How does a protein grip a surface that is partly oily and partly charged? The site considered here, on the ribosomal silencing factor RsfS from a Nitrospinota bacterium, mixes aromatic and aliphatic side chains with acids and bases. A binder has to cover the former without leaving the latter buried and unpartnered.

The target sequence is: MKKDFTPDQKKQIYACYHALMDKKAEEVLVLDLRGISSVADFFVICHGGSQRQVQAISDNVEQAFRSGGVKDYRVEGRETGTWVLMDFHDIVVHVFYHTARAFYALENLWSDARTLEGREIQAWG

The binder is a nanobody, which starts as: QVQLQESGGGLVQPGGSLRLSCTASESVDLIFFSGWYRQISGKERELVARISGSGGNTDYSDSVKGRFTITRDNTKNTVYLQMNSLKRGDTAVYYCNAELYSNRREQNIWGQGTQVTVSS

Folding the sequences together gives this model.
């Protein structure tokens, strides 16, 4: 059931997680969707306490992926800061304002997916 | 391209009930929410009810709360609006709506509308 992570996956997930924590993103959740969904290999879901913080988190995450060489990615919703969706191909990152997160509850779409622990991810750095 | 088809509209007396259905043309891996809007003649389209993709969360406008119920059956790609205790003021064209993620894009999809008329 559990799948190993490649060195590239560990590097990307760690960089993403670090960028989120640097901007104090809250309730960070990393879902392993490999073999479960065709949308992406991993979903990263978090929230901020203000629209400005959501934008700051999103900008930092985008810079982290860009610095890691990811190209042709897509960003939706940056202007409002209510829900920013960033599609980096294998990893899709959702940065919500906290009330929007509560309604969409995206993690409930894949209730049987493995979640990665923050301590586990930090050990990859 | 995902298409939405409404059904179940019609003429009903005040106090009556109707059930609207909205079926998607194909299964979609990521639906953020589905909903029903209505357009009362001479007014702008307004939210009636919406339901999260998983079905766990719902929102209703104050004017329909307690009378209308939105549900979803993902095995049938269908969202329902049960409308009870209908009033003349509920007369409108009802539109199904979905916000989803397909082809690496957020997409906002609308049905063609179904008429609900409440009249004695």
């Amino acid at each position: 059931m559990k799948k190993d992570f490649t060195p590239d996956q560990k590097k990307q997930i760690y960089a993403c997680y670090h960028a989120l924590m640097d901007k104090k993103a809250e309730e960070v959740l990393v879902l392993d969707l490999r073999g479960i969904s065709s949308v992406a290999d991993f979903f990263v879901i978090c929230h901020g306490g203000s629209q400005r913080q959501v934008q700051a988190i999103s900008d930092n995450v985008e810079q982290a992926f860009r610095s890691g060489g990811v190209k042709d990615y897509r960003v939706e919703g940056r202007e409002t800061g209510t829900w920013v969706l960033m599609d980096f191909h294998d990893i899709v990152v959702h940065v919500f304002y906290h009330t929007a997160r509560a309604f969409y509850a995206l993690e409930n779409l894949w209730s049987d997916a493995r979640t990665l622990e923050g301590r586990e991810i930090q050990a990859w750095g | 391209q995902v298409q939405l088809q409404e059904s179940g509209g019609g003429l009903v007396q005040p106090g009556g009930s109707l059930r609207l259905s909205c079926t998607a043309s194909e299964s979609v891996d990521l639906i953020f929410f589905s909903g029903w809007y209505r357009q009362i003649s001479g007014k702008e389209r307004e939210l009636v009810a919406r339901i999260s993709g998983s079905g766990g969360n719902t929102d209703y406008s104050d004017s329909v709360k307690g009378r209308f119920t939105i549900t979803r059956d993902n095995t049938k790609n269908t969202v329902y609006l049960q409308m009870n205790s209908l009033k003349r003021g509920d007369t409108a064209v009802y539109y199904c709506n979905a916000e989803l993620y397909s082809n690496r894009r957020e997409q906002n999809i609308w049905g063609q509308g179904t008429q609900v008329t409440v009249s004695s």

Residues are numbered sequentially along each chain, with no antibody numbering scheme. Every structure and binding outcome here is a computed prediction, not a measurement. Each step mutates the baseline, the best design so far, and is judged against it.

## Step 1: N57S

N57, in the binder's CDR2, hydrogen-bonds to the backbone of the target's A102 and F103 and rests against F103. Does N57S make the binder stickier? No, it is predicted to be about equally sticky, so the baseline stays.

Serine gives up the bond to A102 but keeps both interactions with F103, while the binder's D29 gains a bond to the target's S37. A smaller polar side chain apparently does enough here.

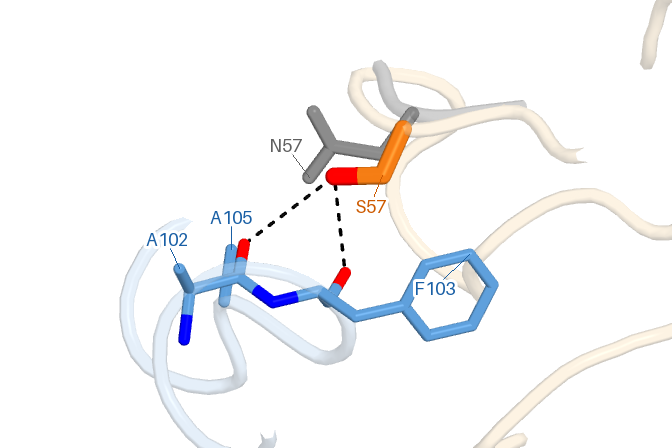
N57S beside the target's A102, F103 and A105, with the old side chain gray, the new one orange and target residues blue. These views use one predicted model apiece and draw its polar contacts as dashes; only those that persist from model to model count as bonds in the text.

## Step 2: R105Y

The binder's R105, in CDR3, lies against the target's R74, positive beside positive. What does R105Y do to affinity? It is predicted to lower it sharply, and the mutation is dropped.

No reliable binding arrangement emerges. Removing a like-charge pair sounds helpful, and the contacts do not explain the loss.

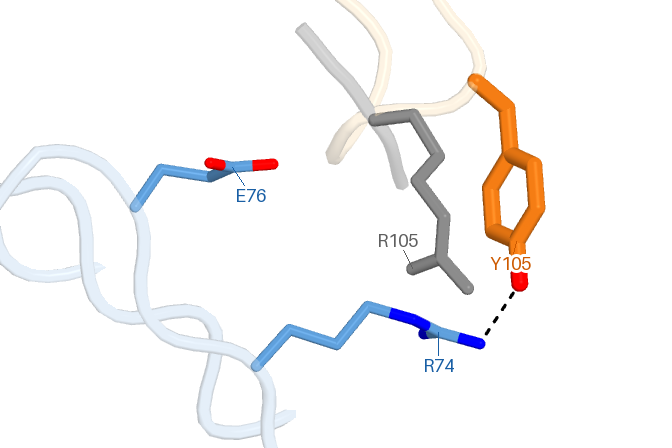
R105Y with the target's R74 and E76.

## Step 3: D29P and G53D

The binder's D29, in CDR1, hydrogen-bonds to the target's S38, and its G53, in CDR2, only grazes the target's L109. Does the variant with D29P and G53D hold on more tightly? Seemingly not; its predicted grip loosens greatly, and neither mutation is kept.

Its placement on the target is uncertain. Proline removes a bonding side chain and constrains the loop, while aspartate brings charge toward a leucine. Either could be responsible.

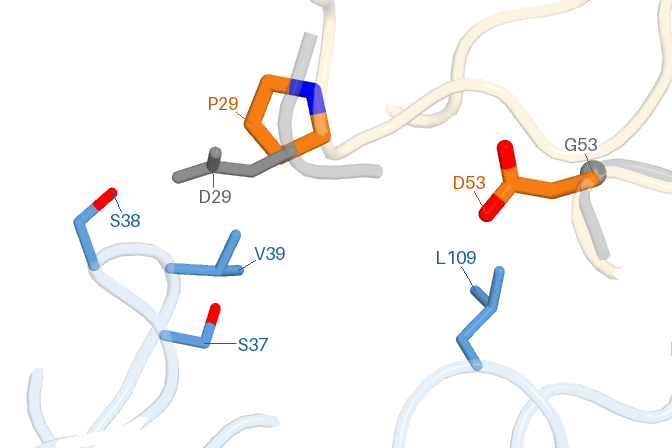
D29P and G53D laid onto the baseline's pose, with the target's S37, S38, V39 and L109.

## Step 4: D29W

Take the binder's D29 alone, with its bond to the target's S38. Does D29W reduce affinity? Yes, predicted affinity falls steeply, and aspartate stays.

Again the complex has no dependable geometry. Both replacements at 29 remove a small acid next to a serine-bearing target loop, which may prefer such a polar neighbor.

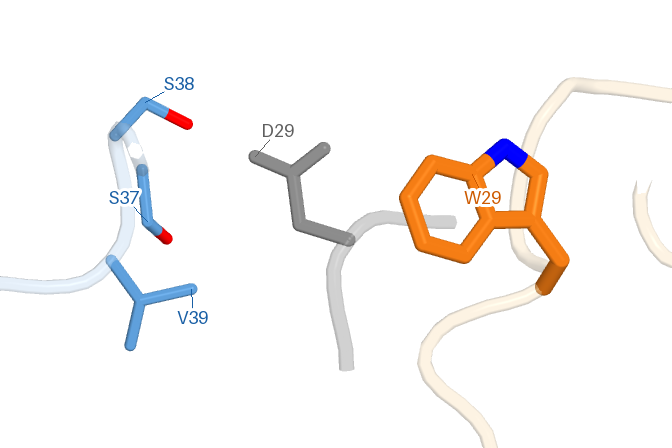
D29W laid onto the baseline's pose, with the target's S37, S38 and V39.

## Step 5: F32V and S52D

The binder's F32, in CDR1, nestles among the target's W83, L85, Y104 and L106. Its S52, in CDR2, brushes the target's F103 and Y104. Is there any binding penalty from F32V with S52D? Yes, a large predicted one, so the pair is discarded.

The variant finds no convincing way to sit. Valine may be too short to fill the hydrophobic patch, and aspartate may be costly beside aromatic rings, but this step cannot separate the two.

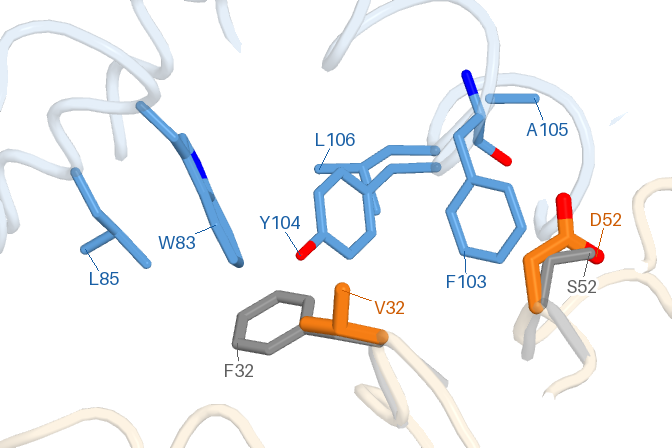
F32V and S52D laid onto the baseline's pose, with the target's W83, L85, F103, Y104, A105 and L106.

## Step 6: F32M

Now the binder's F32 changes alone, at that same cluster around the target's W83. Is F32M likely to make the binder stickier? No, it is predicted to be less sticky, and phenylalanine stays.

Of the ring's partners, methionine keeps only W83. The binder's S52 and S54 pick up the target's Y104 and L109, but its D29 and L30 let go of the target's S38 and V39. Being oily seems insufficient: a broad, rigid ring probably spans this patch better than a flexible chain.

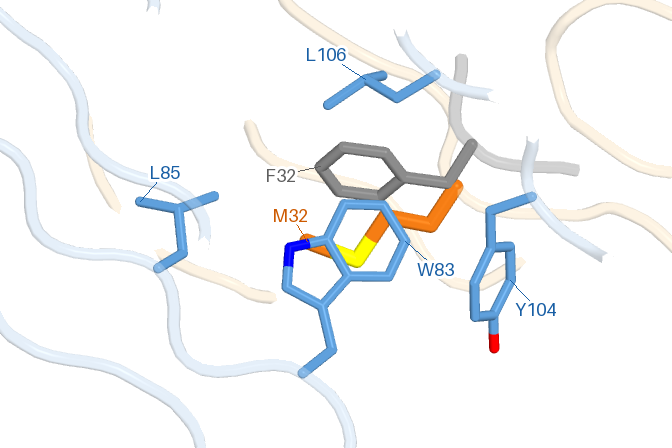
F32M with the target's W83, L85, Y104 and L106.

## Step 7: R104Y

The binder's R104, in CDR3, forms a salt bridge with the target's D87. It also hydrogen-bonds to H89 and the backbone of D72 and D87, and leans on R74 and H89. Does R104Y make the binder stickier? No, it is predicted to be far less sticky, and the baseline stands.

No trustworthy complex results. Tyrosine has neither arginine's charge nor its several hydrogen-bond donors, a plausible cost in such polar surroundings.

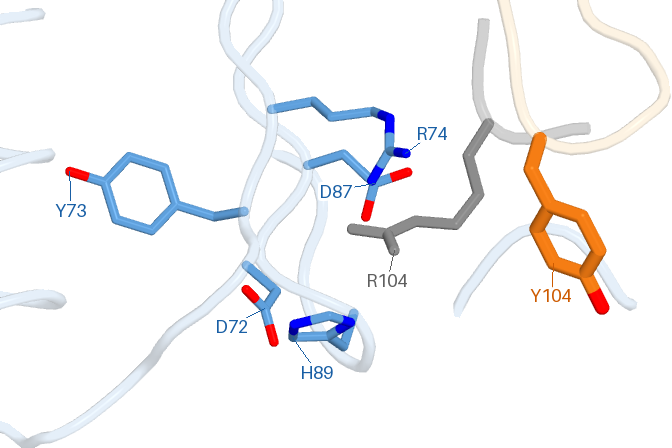
R104Y laid onto the baseline's pose, with the target's D72, Y73, R74, D87 and H89.

## Step 8: I51L

The binder's I51, in CDR2, makes only glancing contact with the target's F103. What does I51L do to affinity? Nothing meaningful; predicted affinity holds steady, and the mutation is not adopted.

Leucine is just as peripheral. Elsewhere, the binder's L30 reaches the target's W110, its E106 meets W83, and its E99 bonds to Y104. Extra contacts evidently need not mean a better design.

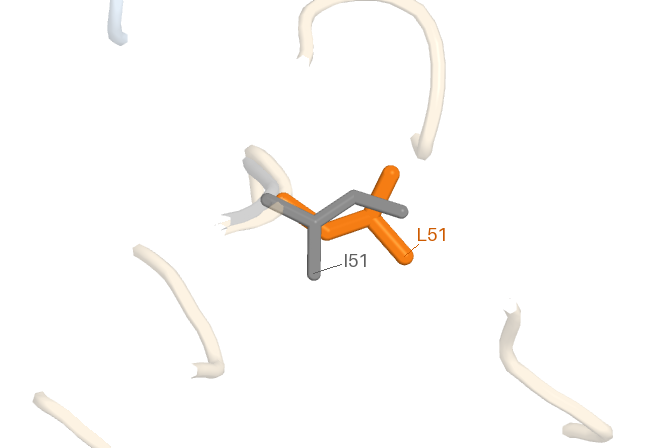
I51L, with no target residue close enough to be drawn.

## Step 9: R105Y and E106Y

In CDR3, the binder's R105 sits against the target's R74 and its E106 against the target's E76, each facing its own charge. Does the variant with R105Y and E106Y hold on more tightly? Seemingly yes; its predicted grip improves, and it becomes the baseline.

The new Y105 only skims R74, while Y106 lies on E76 and L85. The binder's L30 gains the target's W110 and its F32 gains H94, though its Y101 leaves L85 and its R104 loses the backbone bonds to D72 and D87.

Relieving repulsion while laying a ring on the target's strands probably helps. Since R105Y alone did badly, E106Y makes the difference in this pair, but we have not seen it act without Y105.

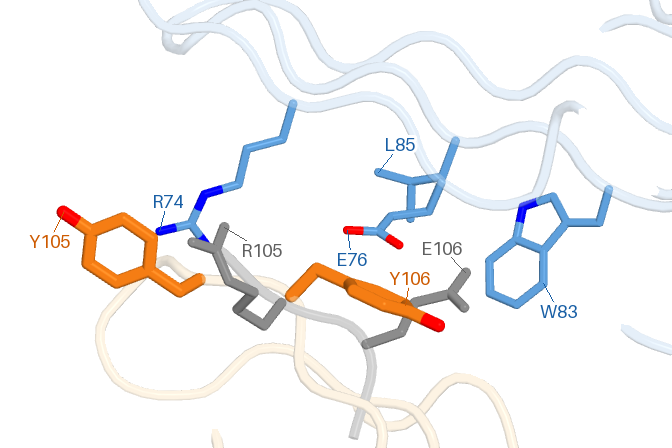
R105Y and E106Y with the target's R74, E76, W83 and L85.

## Step 10: L30P

The binder's L30, in CDR1, fits against the target's V39, F43 and W110. Does L30P reduce affinity? Yes, computed affinity drops a long way, so leucine stays.

Proline retains V39 and W110 but misses F43, and the binder's Y101 stops packing against the target's D87. Leucine's reach probably matters in this hydrophobic corner, and proline may also distort the loop.

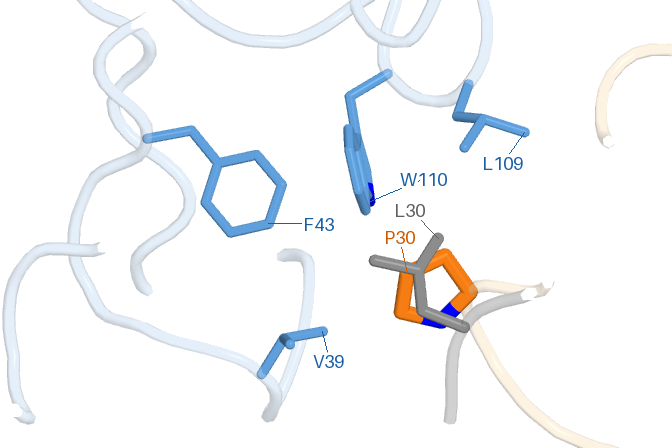
L30P with the target's V39, F43, L109 and W110.

## Step 11: F33E

The binder's F33, in CDR1, rests on the target's Y104. Is there any binding penalty from F33E? None; the prediction is a bonus, and this variant becomes the baseline.

Glutamate touches the target's F103 as well as Y104. The binder's Y106 extends to the target's W83, while its Y101 loses packing against D87. Glutamate finds no charged partner, so the benefit may come from removing a bulky ring.

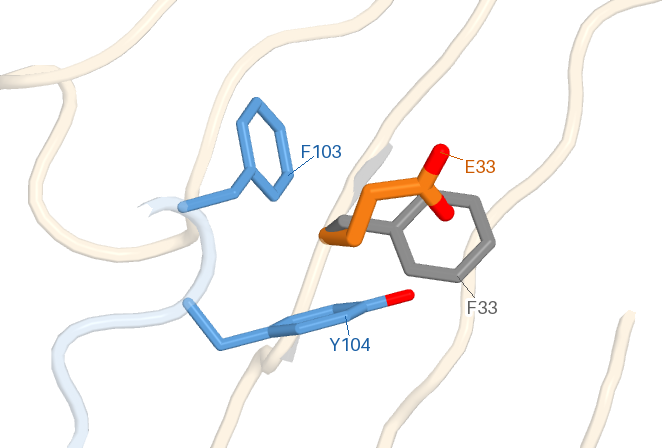
F33E with the target's F103 and Y104.

## Step 12: R104N

In the current baseline, the binder's R104 has only slight contact with the target's S38 and D87. Is R104N likely to make the binder stickier? No, it is expected to be much less sticky, and arginine stays.

The variant has no well-defined position on the target, which such light contacts do not explain. Both replacements tried here remove a positive charge, so attraction toward D87 may still matter, or arginine may support the loop's shape.

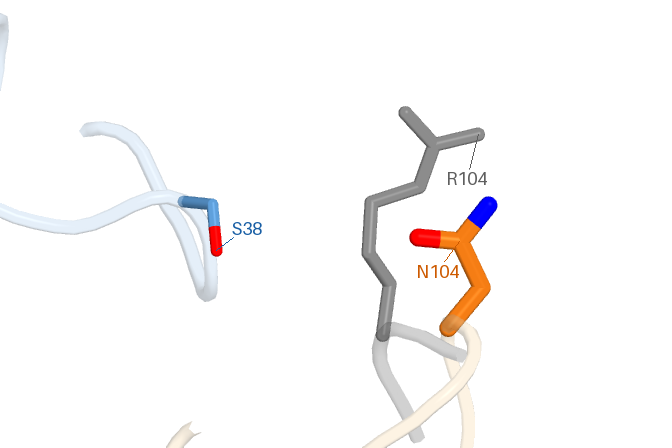
R104N laid onto the baseline's pose, with the target's S38.

## Step 13: E99I and Y101R

In CDR3, the binder's E99 lies against the target's W83, while its Y101 covers V39 and L85 and hydrogen-bonds to D87. Do E99I and Y101R make the binder stickier? No, it is predicted to be far less sticky, and both are set aside.

No credible arrangement is found. Arginine might pair with D87, but it would replace a ring that serves oily and polar neighbors together. Isoleucine removes a charge too, so neither mutation can be singled out.

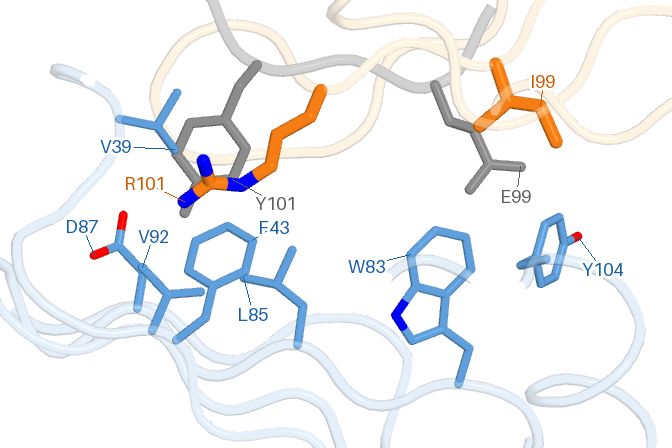
E99I and Y101R with the target's V39, F43, W83, L85, D87, V92 and Y104.

## Step 14: Y106E

The binder's Y106 spans the target's E76, W83 and L85. What does Y106E, restoring the original residue, do to affinity? It is predicted to lower it greatly, and tyrosine stays.

The binder adopts a different pose, with E106 near another acid, the target's D22. As in step 2, Y105 with E106 fares poorly, which supports a real role for the ring at 106.

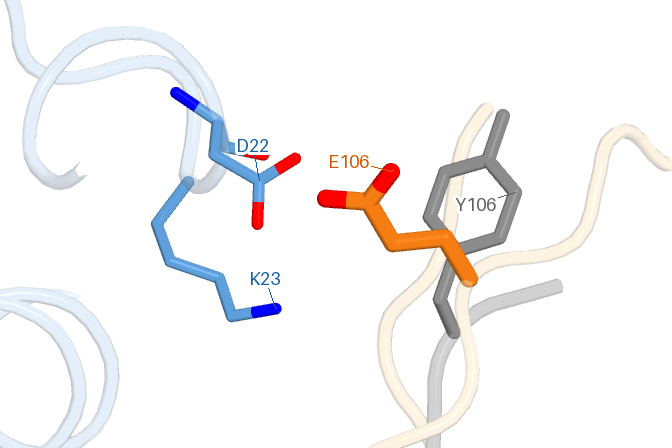
Y106E near the target's D22 and K23, with the old binder laid onto the new pose.

## Step 15: E33G

The binder's E33 touches the target's F103 and Y104. Does the E33G variant hold on more tightly? Seemingly yes; its predicted grip tightens, and it becomes the baseline.

Glycine makes no steady contact, but the binder's E99 now packs against and hydrogen-bonds to the target's Y104. From phenylalanine to glutamate to glycine, each smaller residue has done better, suggesting that room or loop flexibility matters here. The new bond may not be the whole reason, since it also appeared in step 8 without benefit.

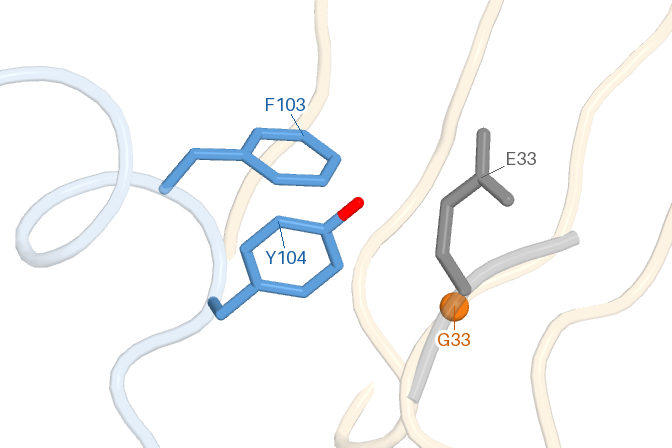
E33G with the target's F103 and Y104.

## What the target wants

The best design carries F33G, R105Y and E106Y. It is predicted to bind far better than the starting nanobody, with a confidently modelled interface.

Its sequence is: QVQLQESGGGLVQPGGSLRLSCTASESVDLIFGSGWYRQISGKERELVARISGSGGNTDYSDSVKGRFTITRDNTKNTVYLQMNSLKRGDTAVYYCNAELYSNRYYQNIWGQGTQVTVSS

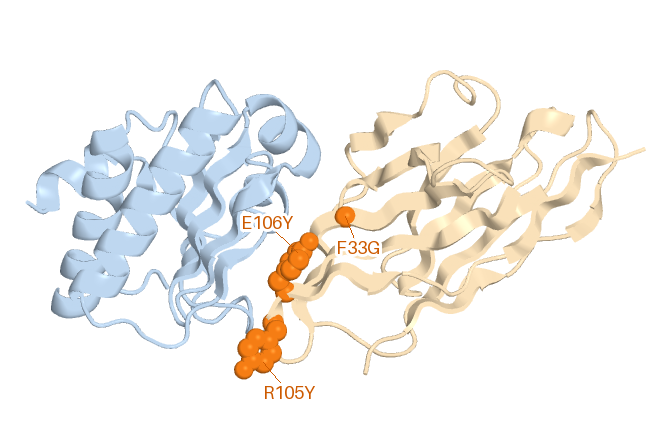
The final complex, with the target pale blue, the binder pale orange and side chains that differ from the start as orange spheres.

The predictions favor a hydrophobic center supplied by CDR1. The binder's F32 covers the target's F43, W83, L85, H94, Y104 and L106, and its L30 reaches V39, F43 and W110. Next door, position 33 does best with no side chain.

In CDR3, they favor tyrosine at 106, over the target's E76, W83 and L85, alongside Y105 against R74. They also favor keeping the binder's R104, now bonded to the backbone of the target's S38. The binder's Y101 bonds to the target's D87 and its E99 to the target's Y104, though these two were only changed together. In CDR2, R50, N57 and D59 surround the target's F103, with asparagine or serine serving at 57.

The predictions argue against methionine at binder position 32, proline at 30, tyrosine or asparagine at 104, and glutamate at 106 beside Y105. They also favor leaving D29 alone, although it is not among the final design's main contacts.